Mutational analysis of a minibinder against a Pantoea methyltransferase

The starting design is a 64-residue minibinder directed at a class I SAM-dependent methyltransferase from Pantoea sp. Pa-EAmG. It lays its first β-strand along a strand of the target, while its second strand and its helix rest against the target helices on either side. All structures and binding outcomes described here are computed predictions, with no experimental measurement behind them.

Target sequence, which may be one domain of the protein: EGLDGAPEWPALRAMLPDLKDLRVVDLGCGYGWFCRYAQQHGAREVLGIDVSEKMLAQATAMTSSPNIRYQRADLDTLQLDKTYDLAYSSLALHYLSHIEPLFTTLYDALKPGGMLIFSCEHPIYTAPLQQQWIVDDQQQR

Starting binder sequence: MKYKLIIVAIRKSEDDGELSATFRMRDDDGEIEEVELSFDASLDNDTGKAIMKAVFDEVNFELD

Folding the sequences together gives this model.
């Protein structure tokens, strides 16, 4: 459920800096689970970005803190008008067609001493094993 | 060797725009490896783009 249901979360959490008083941006924030986590752990300001209007509507409905904002944006063309102590993205960046402009934008938006943390999972890691599984589902093994 | 999950933490230095990247990679057996690399990205956008592409290409290579 939320972050605790994500297998990558324990490893991501271990790499996080102290969030107290930080300005944070969450790229591909979905329902805002990390945004709320960061605020609960002392972040001064959190911006959650996702392309999905439906996800952000749910994130907004689940969020009561005035320190968290949500913004619909396509990461392929993202512009940031503030600097951040932490940029965070869990399993969202491997969907992009052109990653270099985003990383350039993030480099410019990170404060001195700032950090970008992101995670990627190999989409094919389970595919060879899933191939047998998919055949069984389709053909009634 | 394949990695199931890669997490990257990129830190911008306080002084000169140098980047460091720490990779934490979990393999098929659940073992974690950690690697840290440093880059000079203070010069311009083209240098920053090249460094970021190299980091992303390394992630793709290690996931392969």
């Amino acid at each position: 459920e939320g972050l605790d249901g994500a297998p990558e979360w324990p490893a991501l959490r271990a790499m996080l800096p102290d969030l107290k008083d930080l300005r944070v941006v969450d790229l591909g924030c979905g329902y805002g689970w990390f945004c709320r986590y960061a605020q609960q752990h002392g972040a001064r300001e959190v911006l959650g970005i996702d392309v999905s209007e439906k996800m952000l509507a749910q994130a907004t409905a689940m969020t009561s803190s005035p320190n968290i904002r949500y913004q619909r944006a396509d990461l392929d063309t993202l512009q940031l008008d503030k600097t951040y102590d932490l940029a965070y993205s869990s399993l969202a960046l491997h969907y992009l067609s052109h990653i270099e402009p985003l990383f350039t934008t993030l480099y410019d938006a990170l404060k001195p001493g700032g950090m970008l943390i992101f995670s990627c999972e190999h989409p094919i890691y389970t595919a060879p094993l899933q191939q047998q599984w998919i055949v069984d589902d389709q053909q009634q093994r | 060797m394949k990695y199931k999950l890669i997490i990257v933490a990129i830190r911008k230095s306080e002084d000169d725009g140098e980047l460091s990247a720490t990779f934490r990679m979990r393999d098929d057996d659940g073992e974690i490896e950690e690697v840290e690399l440093s880059f000079d990205a203070s010069l311009d956008n083209d240098t920053g783009k090249a460094i970021m592409k190299a980091v992303f290409d390394e992630v793709n290579f290690e996931l392969d």

Target residues are always identified as such; all others belong to the binder. Ile6, Val8 and Ile10 form backbone hydrogen bonds with target Cys120, Phe118 and Leu116, respectively, and Lys12 continues the pairing at target Gly113 and Gly114. On one side, Ile7, Thr22 and Arg24 meet the target helix bearing Met15. On the other, Leu19 and the binder helix cover target Ile99, Glu100, Phe103, Thr104 and Tyr107. Each mutant is made from and compared with the reference, the best design so far, which is initially the starting design.

1. I10D is predicted to bind far more weakly. Ile10 pairs its backbone with target Leu116 and rests against that residue, whereas the aspartate mutant cannot be placed reliably on the target. A likely cause is the cost of burying a charge at a nonpolar site, compounded by aspartate's low preference for β-strands. The reference is unchanged.

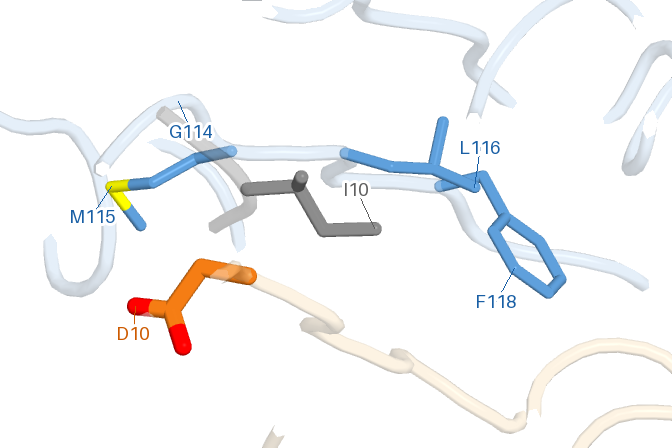
I10D beside target Met115, Leu116 and Phe118, with the old side chain in gray, the new one in orange and target residues in blue. Only one of the repeated predictions is pictured each time, with dashes for its possible hydrogen bonds; the text follows the consensus of the predictions, so the two can differ.

2. K12Y, F56A and D64N together lower the predicted affinity. Lys12 lies across target Tyr107 and Leu110 and hydrogen-bonds to their backbones; tyrosine keeps the strand pairing but trades these contacts for target Pro112. Ala56 still reaches target Ile99 and Phe103 in a shifted pose, and residue 64 stays peripheral. The lost lysine bonds or the smaller side chain at 56 could be responsible. None of the mutations is kept.

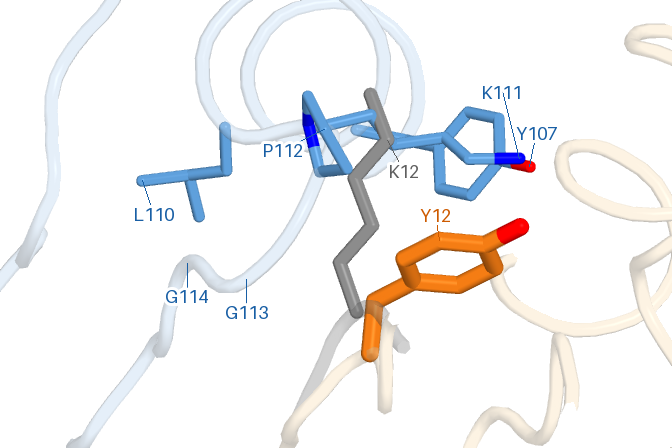
K12Y with target Tyr107, Leu110, Pro112, Gly113 and Gly114.

3. I6Q with I7A comes out ahead in the prediction. Ile7 presses against target Ala11, Leu12, Met15 and Ser119, which alanine only grazes. Gln6 retains the backbone bond to target Cys120 and adds contact with target Ala11. The binder resettles, bringing Ala9 onto target Met15 and Arg24 onto target Ala11, while Lys4 loses its bond to target His122 and Leu5 leaves target Glu8. Less bulk at 7 may let the sheet sit closer to the target helix, although neither mutation is tested alone. This mutant becomes the reference.

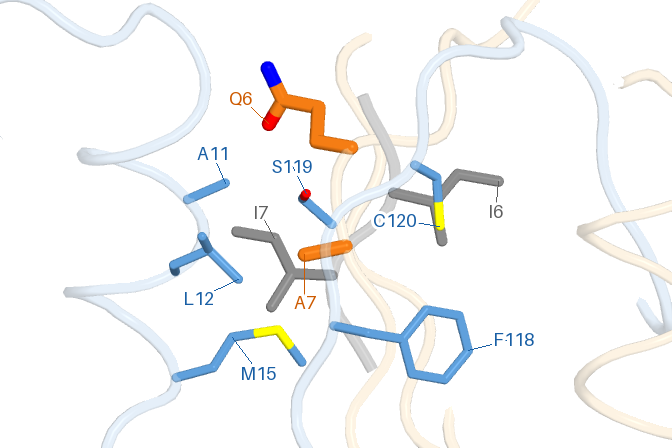
I7A and I6Q near target Ala11, Leu12, Met15 and Cys120, with the old binder superposed on the new pose.

4. L37A leaves predicted affinity about the same. Leu37, in the third strand, has no persistent target contact. Ala37 meets target Trp133, while Ser13 loses its backbone bond to target Gly113. The exchange brings no evident benefit, and Leu37 is retained.

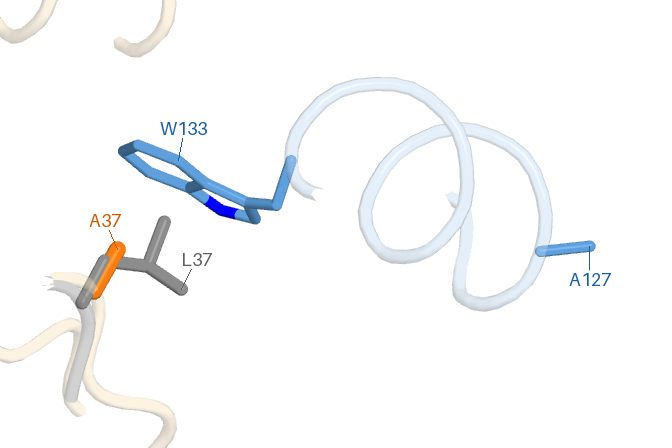
L37A with target Ala127 and Trp133.

5. M25L with V59W comes out level with the reference. Residue 25, in the second strand, does not engage the target in either form. In the loop after the helix, Val59 contacts target Phe118 and Cys120, whereas tryptophan reaches target Trp133 and Ile134 as the pose moves. One nonpolar contact apparently substitutes for another, and the reference stands.

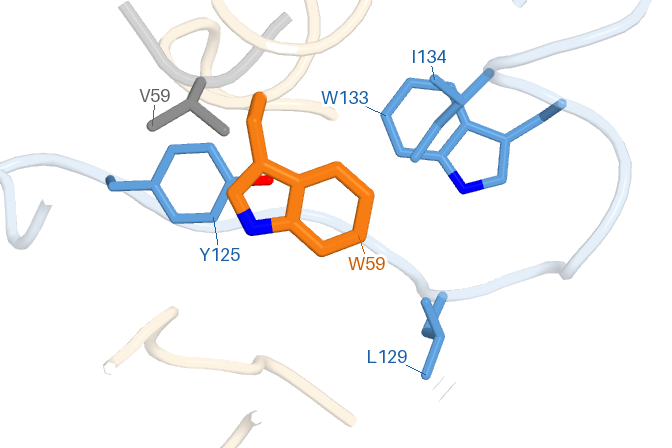
V59W near target Trp133 and Ile134, with the old binder superposed on the new pose.

6. I10M with N45E is predicted to bind about as tightly as the reference. Methionine preserves the backbone bond to target Leu116 but loses isoleucine's close side-chain fit. Loop residue 45 leaves target Tyr107 and brings a negative charge near target Asp108. These seemingly unfavorable changes carry no clear penalty, and the contrast with I10D suggests that nonpolar character matters more than exact shape at position 10. Neither mutation is adopted.

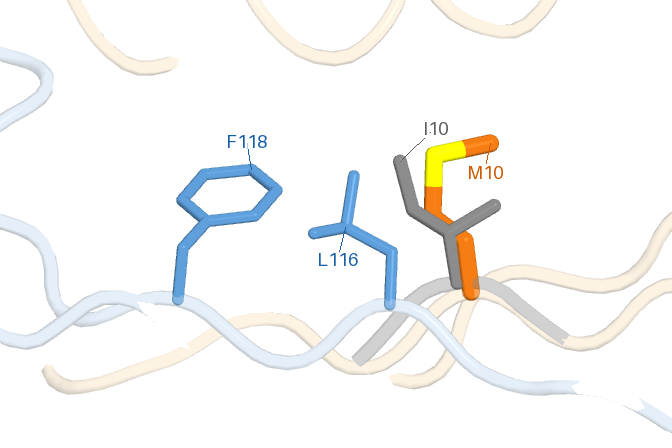
I10M with target Leu116 and Phe118.

7. F56K with E62Y makes little difference to predicted affinity. Helix residue Phe56 contacts target Leu93, Ile99, Phe103 and Phe118, and Glu62 hydrogen-bonds to target His122; neither replacement holds a steady contact. The pose shifts, and Gly17 gains a backbone hydrogen bond to target Tyr107. The contacts do not explain why such losses are tolerated. The reference is unchanged.

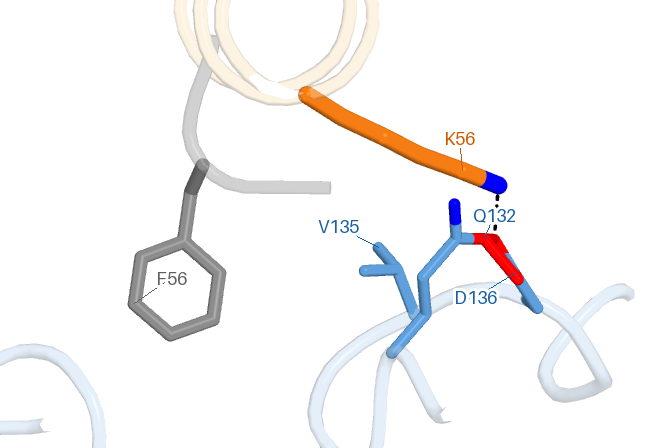
F56K with target Gln132, Val135 and Asp136, the old binder overlaid on the new pose.

8. T47P is predicted to bind more tightly. Thr47, near the start of the helix, makes no lasting target contact, whereas proline sits against target Tyr107. In the adjusted pose, Ala41 and the Gly17 backbone also engage this tyrosine, and Asn45 withdraws. Proline suits the first turn of a helix and offers a nonpolar ring to the aromatic side chain, which plausibly outweighs the new proximity of Asp46 to the like-charged target Glu100. T47P is carried forward.

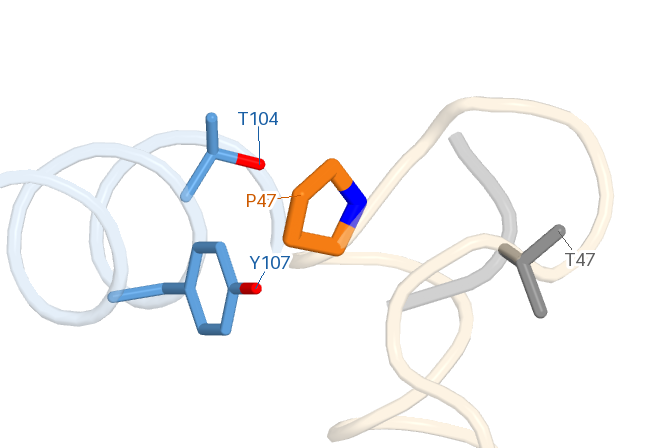
T47P beside target Thr104 and Tyr107, with the old binder superposed on the new pose.

9. F61A with L63M comes out neither ahead nor behind in the prediction. Phe61 only brushes target Tyr125, and Ala61, Leu63 and Met63 all lack stable contacts. As the pose shifts, Met52 takes over from Phe56 against target Phe103. These tail side chains appear to contribute little in this reference, which is retained.

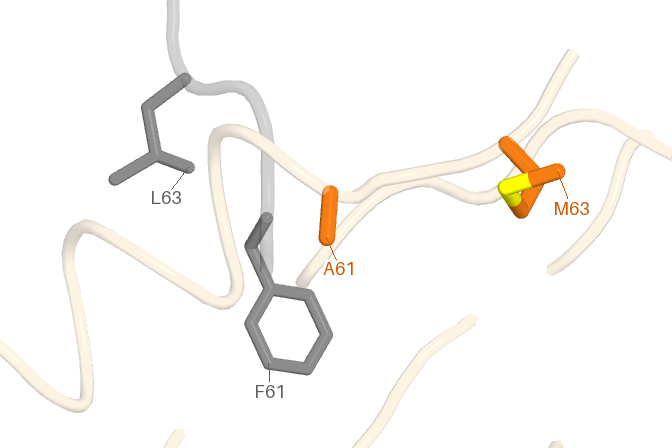
L63M and F61A, with the old binder overlaid on the new pose and no target residue near enough to draw.

10. R11I with E14Q gives essentially the same predicted affinity. Arg11, in the first strand, lies against target Met115 and hydrogen-bonds to the backbone of target Gly113; isoleucine keeps only the methionine contact. Gln14 settles against target Pro112, which Glu14 merely skims. The changes may offset each other or may both be minor, and neither is kept.

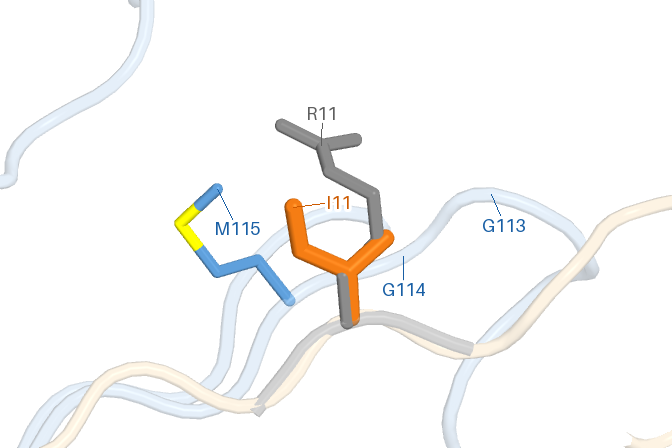
R11I with target Gly113, Gly114 and Met115.

11. R11E alone ties with the reference in the prediction. Glutamate also gives up the bond to target Gly113 while staying against target Met115. Tolerance of a charge reversal suggests that neither the positive charge nor that hydrogen bond is essential here. Arg11 remains in place.

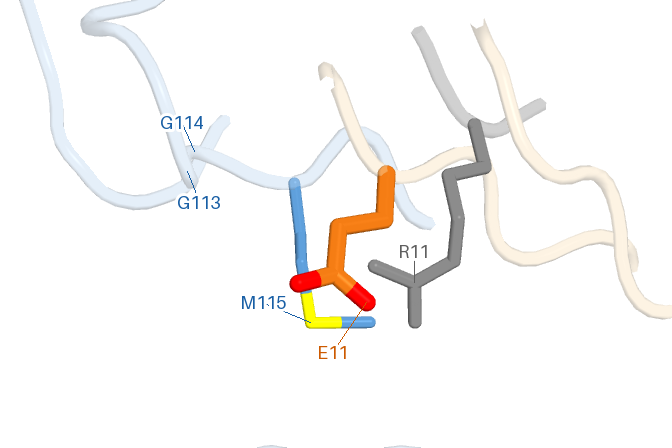
R11E with target Gly113, Gly114 and Met115.

12. With D16E, F23H and M52Y, predicted affinity is much higher. Residues 16 and 23 make no sustained target contact before or after. In the helix, Met52 touches target Ile99 and Glu100, and tyrosine extends this coverage to target Phe103. The binder shifts, placing Leu63 against target His122 and releasing the Gln6 backbone bond to target Cys120. Added aromatic contact at 52 is the most direct explanation, but indirect effects of the other two mutations cannot be excluded. All three enter the reference.

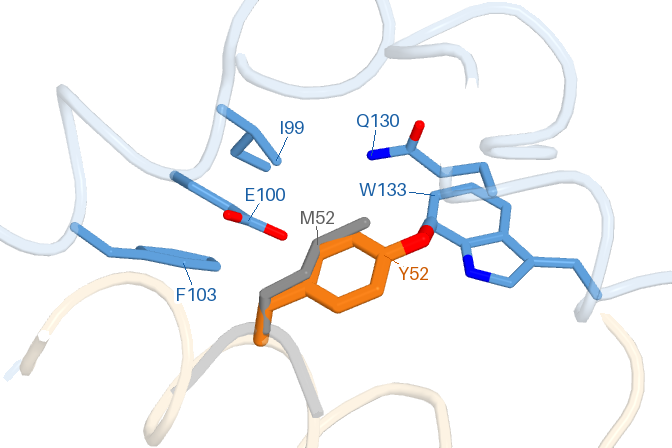
M52Y near target Ile99, Glu100 and Phe103, with the old binder superposed on the new pose.

13. The K4D, L19I and D64N mutant falls far behind in the prediction. Asp64 pairs its backbone with target His122, whereas Asn64 only grazes target Tyr125 and Thr126, and Leu63 also leaves the histidine. Ile19 stays on target Tyr107. Unlike Lys4, Asp4 lightly touches target Glu121 and Pro123. Release of the tail and repulsion between the acidic side chains may both contribute. The mutant is discarded.

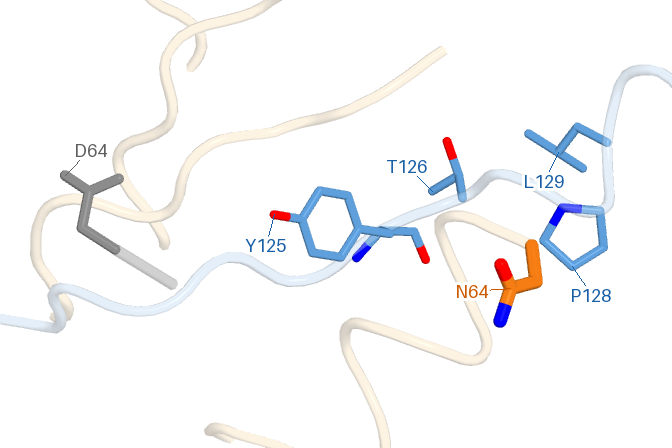
D64N near target Tyr125 and Thr126, with the old binder superposed on the new pose.

14. Combining R11E, G17K and F56V gives much lower predicted affinity. Phe56 now rests on target Cys120 and Pro123, and valine holds neither. Lys17 loses glycine's slight contact with target Tyr107, and Glu11 loses the bond to target Gly113. Ala41 and Leu63 also come away from target Tyr107 and His122, respectively. Since R11E is neutral on the previous reference, the smaller side chain at 56 or the loss of a flexible loop glycine seems the likelier cause. The reference stands.

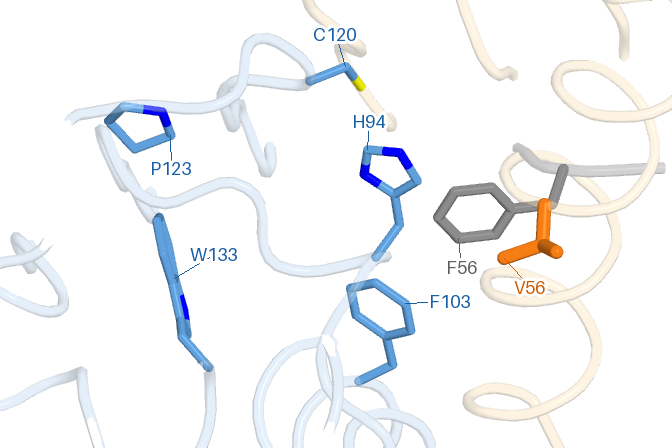
F56V with target Phe103, Cys120 and Pro123.

15. L19I by itself is predicted to bind more weakly. Both isomers contact target Tyr107 from the second strand, but the pose changes: Ala7 leaves target Ala11 and Leu63 leaves target His122, while Leu5 and Gln6 return to target Cys120. Branching closer to the backbone may alter how the binder seats. The loss is smaller than in mutant 13, suggesting that K4D, D64N or both add to the penalty there. Leu19 is retained.

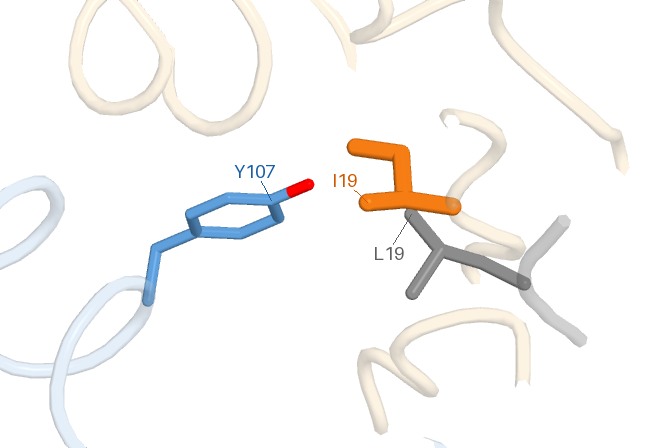
L19I beside target Tyr107.

16. R11H with G48K is predicted to bind far more weakly. The backbone of helix residue Gly48 hydrogen-bonds to target Thr104. Lysine replaces this bond with a side-chain contact and forms a salt bridge to target Asp108, but the binder moves, and Ala7, Ala41 and Leu63 lose contacts. His11 keeps target Met115 and loses the bond to target Gly113, like the substitutions tolerated earlier. This points, without proof, to bulk at 48 obstructing the close approach of the helix. Neither mutation is kept.

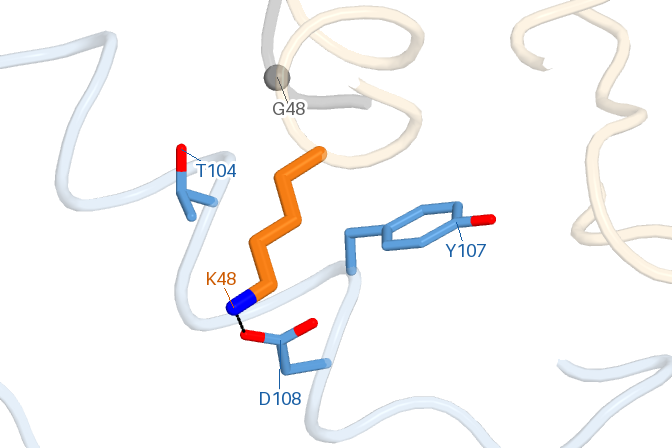
G48K near target Thr104, Tyr107 and Asp108, with the old binder superposed on the new pose.

The best design overall is mutant 12, which carries I6Q, I7A, D16E, F23H, T47P and M52Y. Its interface is modelled with confidence, and it is predicted to bind far more tightly than the starting design.

Final binder sequence: MKYKLQAVAIRKSEDEGELSATHRMRDDDGEIEEVELSFDASLDNDPGKAIYKAVFDEVNFELD

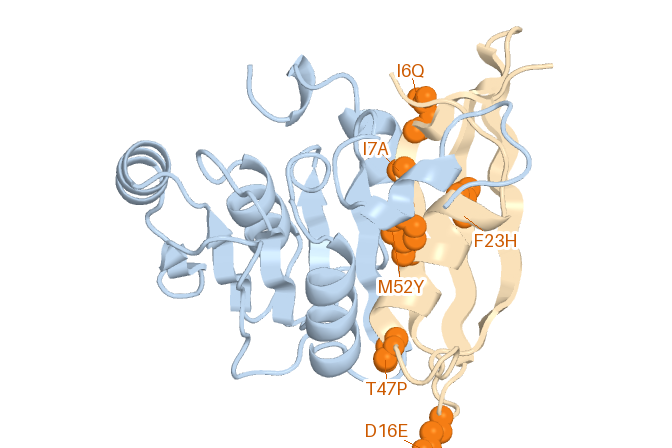
The final complex, with the target in pale blue, the binder in pale orange and side chains that differ from the start as orange spheres.

For this target, the predictions favor a binder that extends the target sheet through the backbones of Val8, Ile10 and Lys12. They prefer a nonpolar side chain at 10 and probably lysine at 12, which can reach the backbone of target Tyr107 and Leu110; position 11 is more permissive. Toward target Ala11 and Met15, a small residue at 7 is favored in combination with Gln6. On the opposite side, the preferred arrangement has Leu19 and Pro47 against target Tyr107, Gly48 close to target Thr104, and Tyr52 over target Ile99 and Phe103, with Phe56 and the tail near target Cys120 to Pro123.

The predictions argue directly against aspartate at 10 and isoleucine at 19. With less certainty, because the evidence comes from combined mutations, they disfavor enlarging Gly17 or Gly48, detaching the tail from target His122, and placing a small side chain at 56, although lysine is tolerated there in an earlier pose.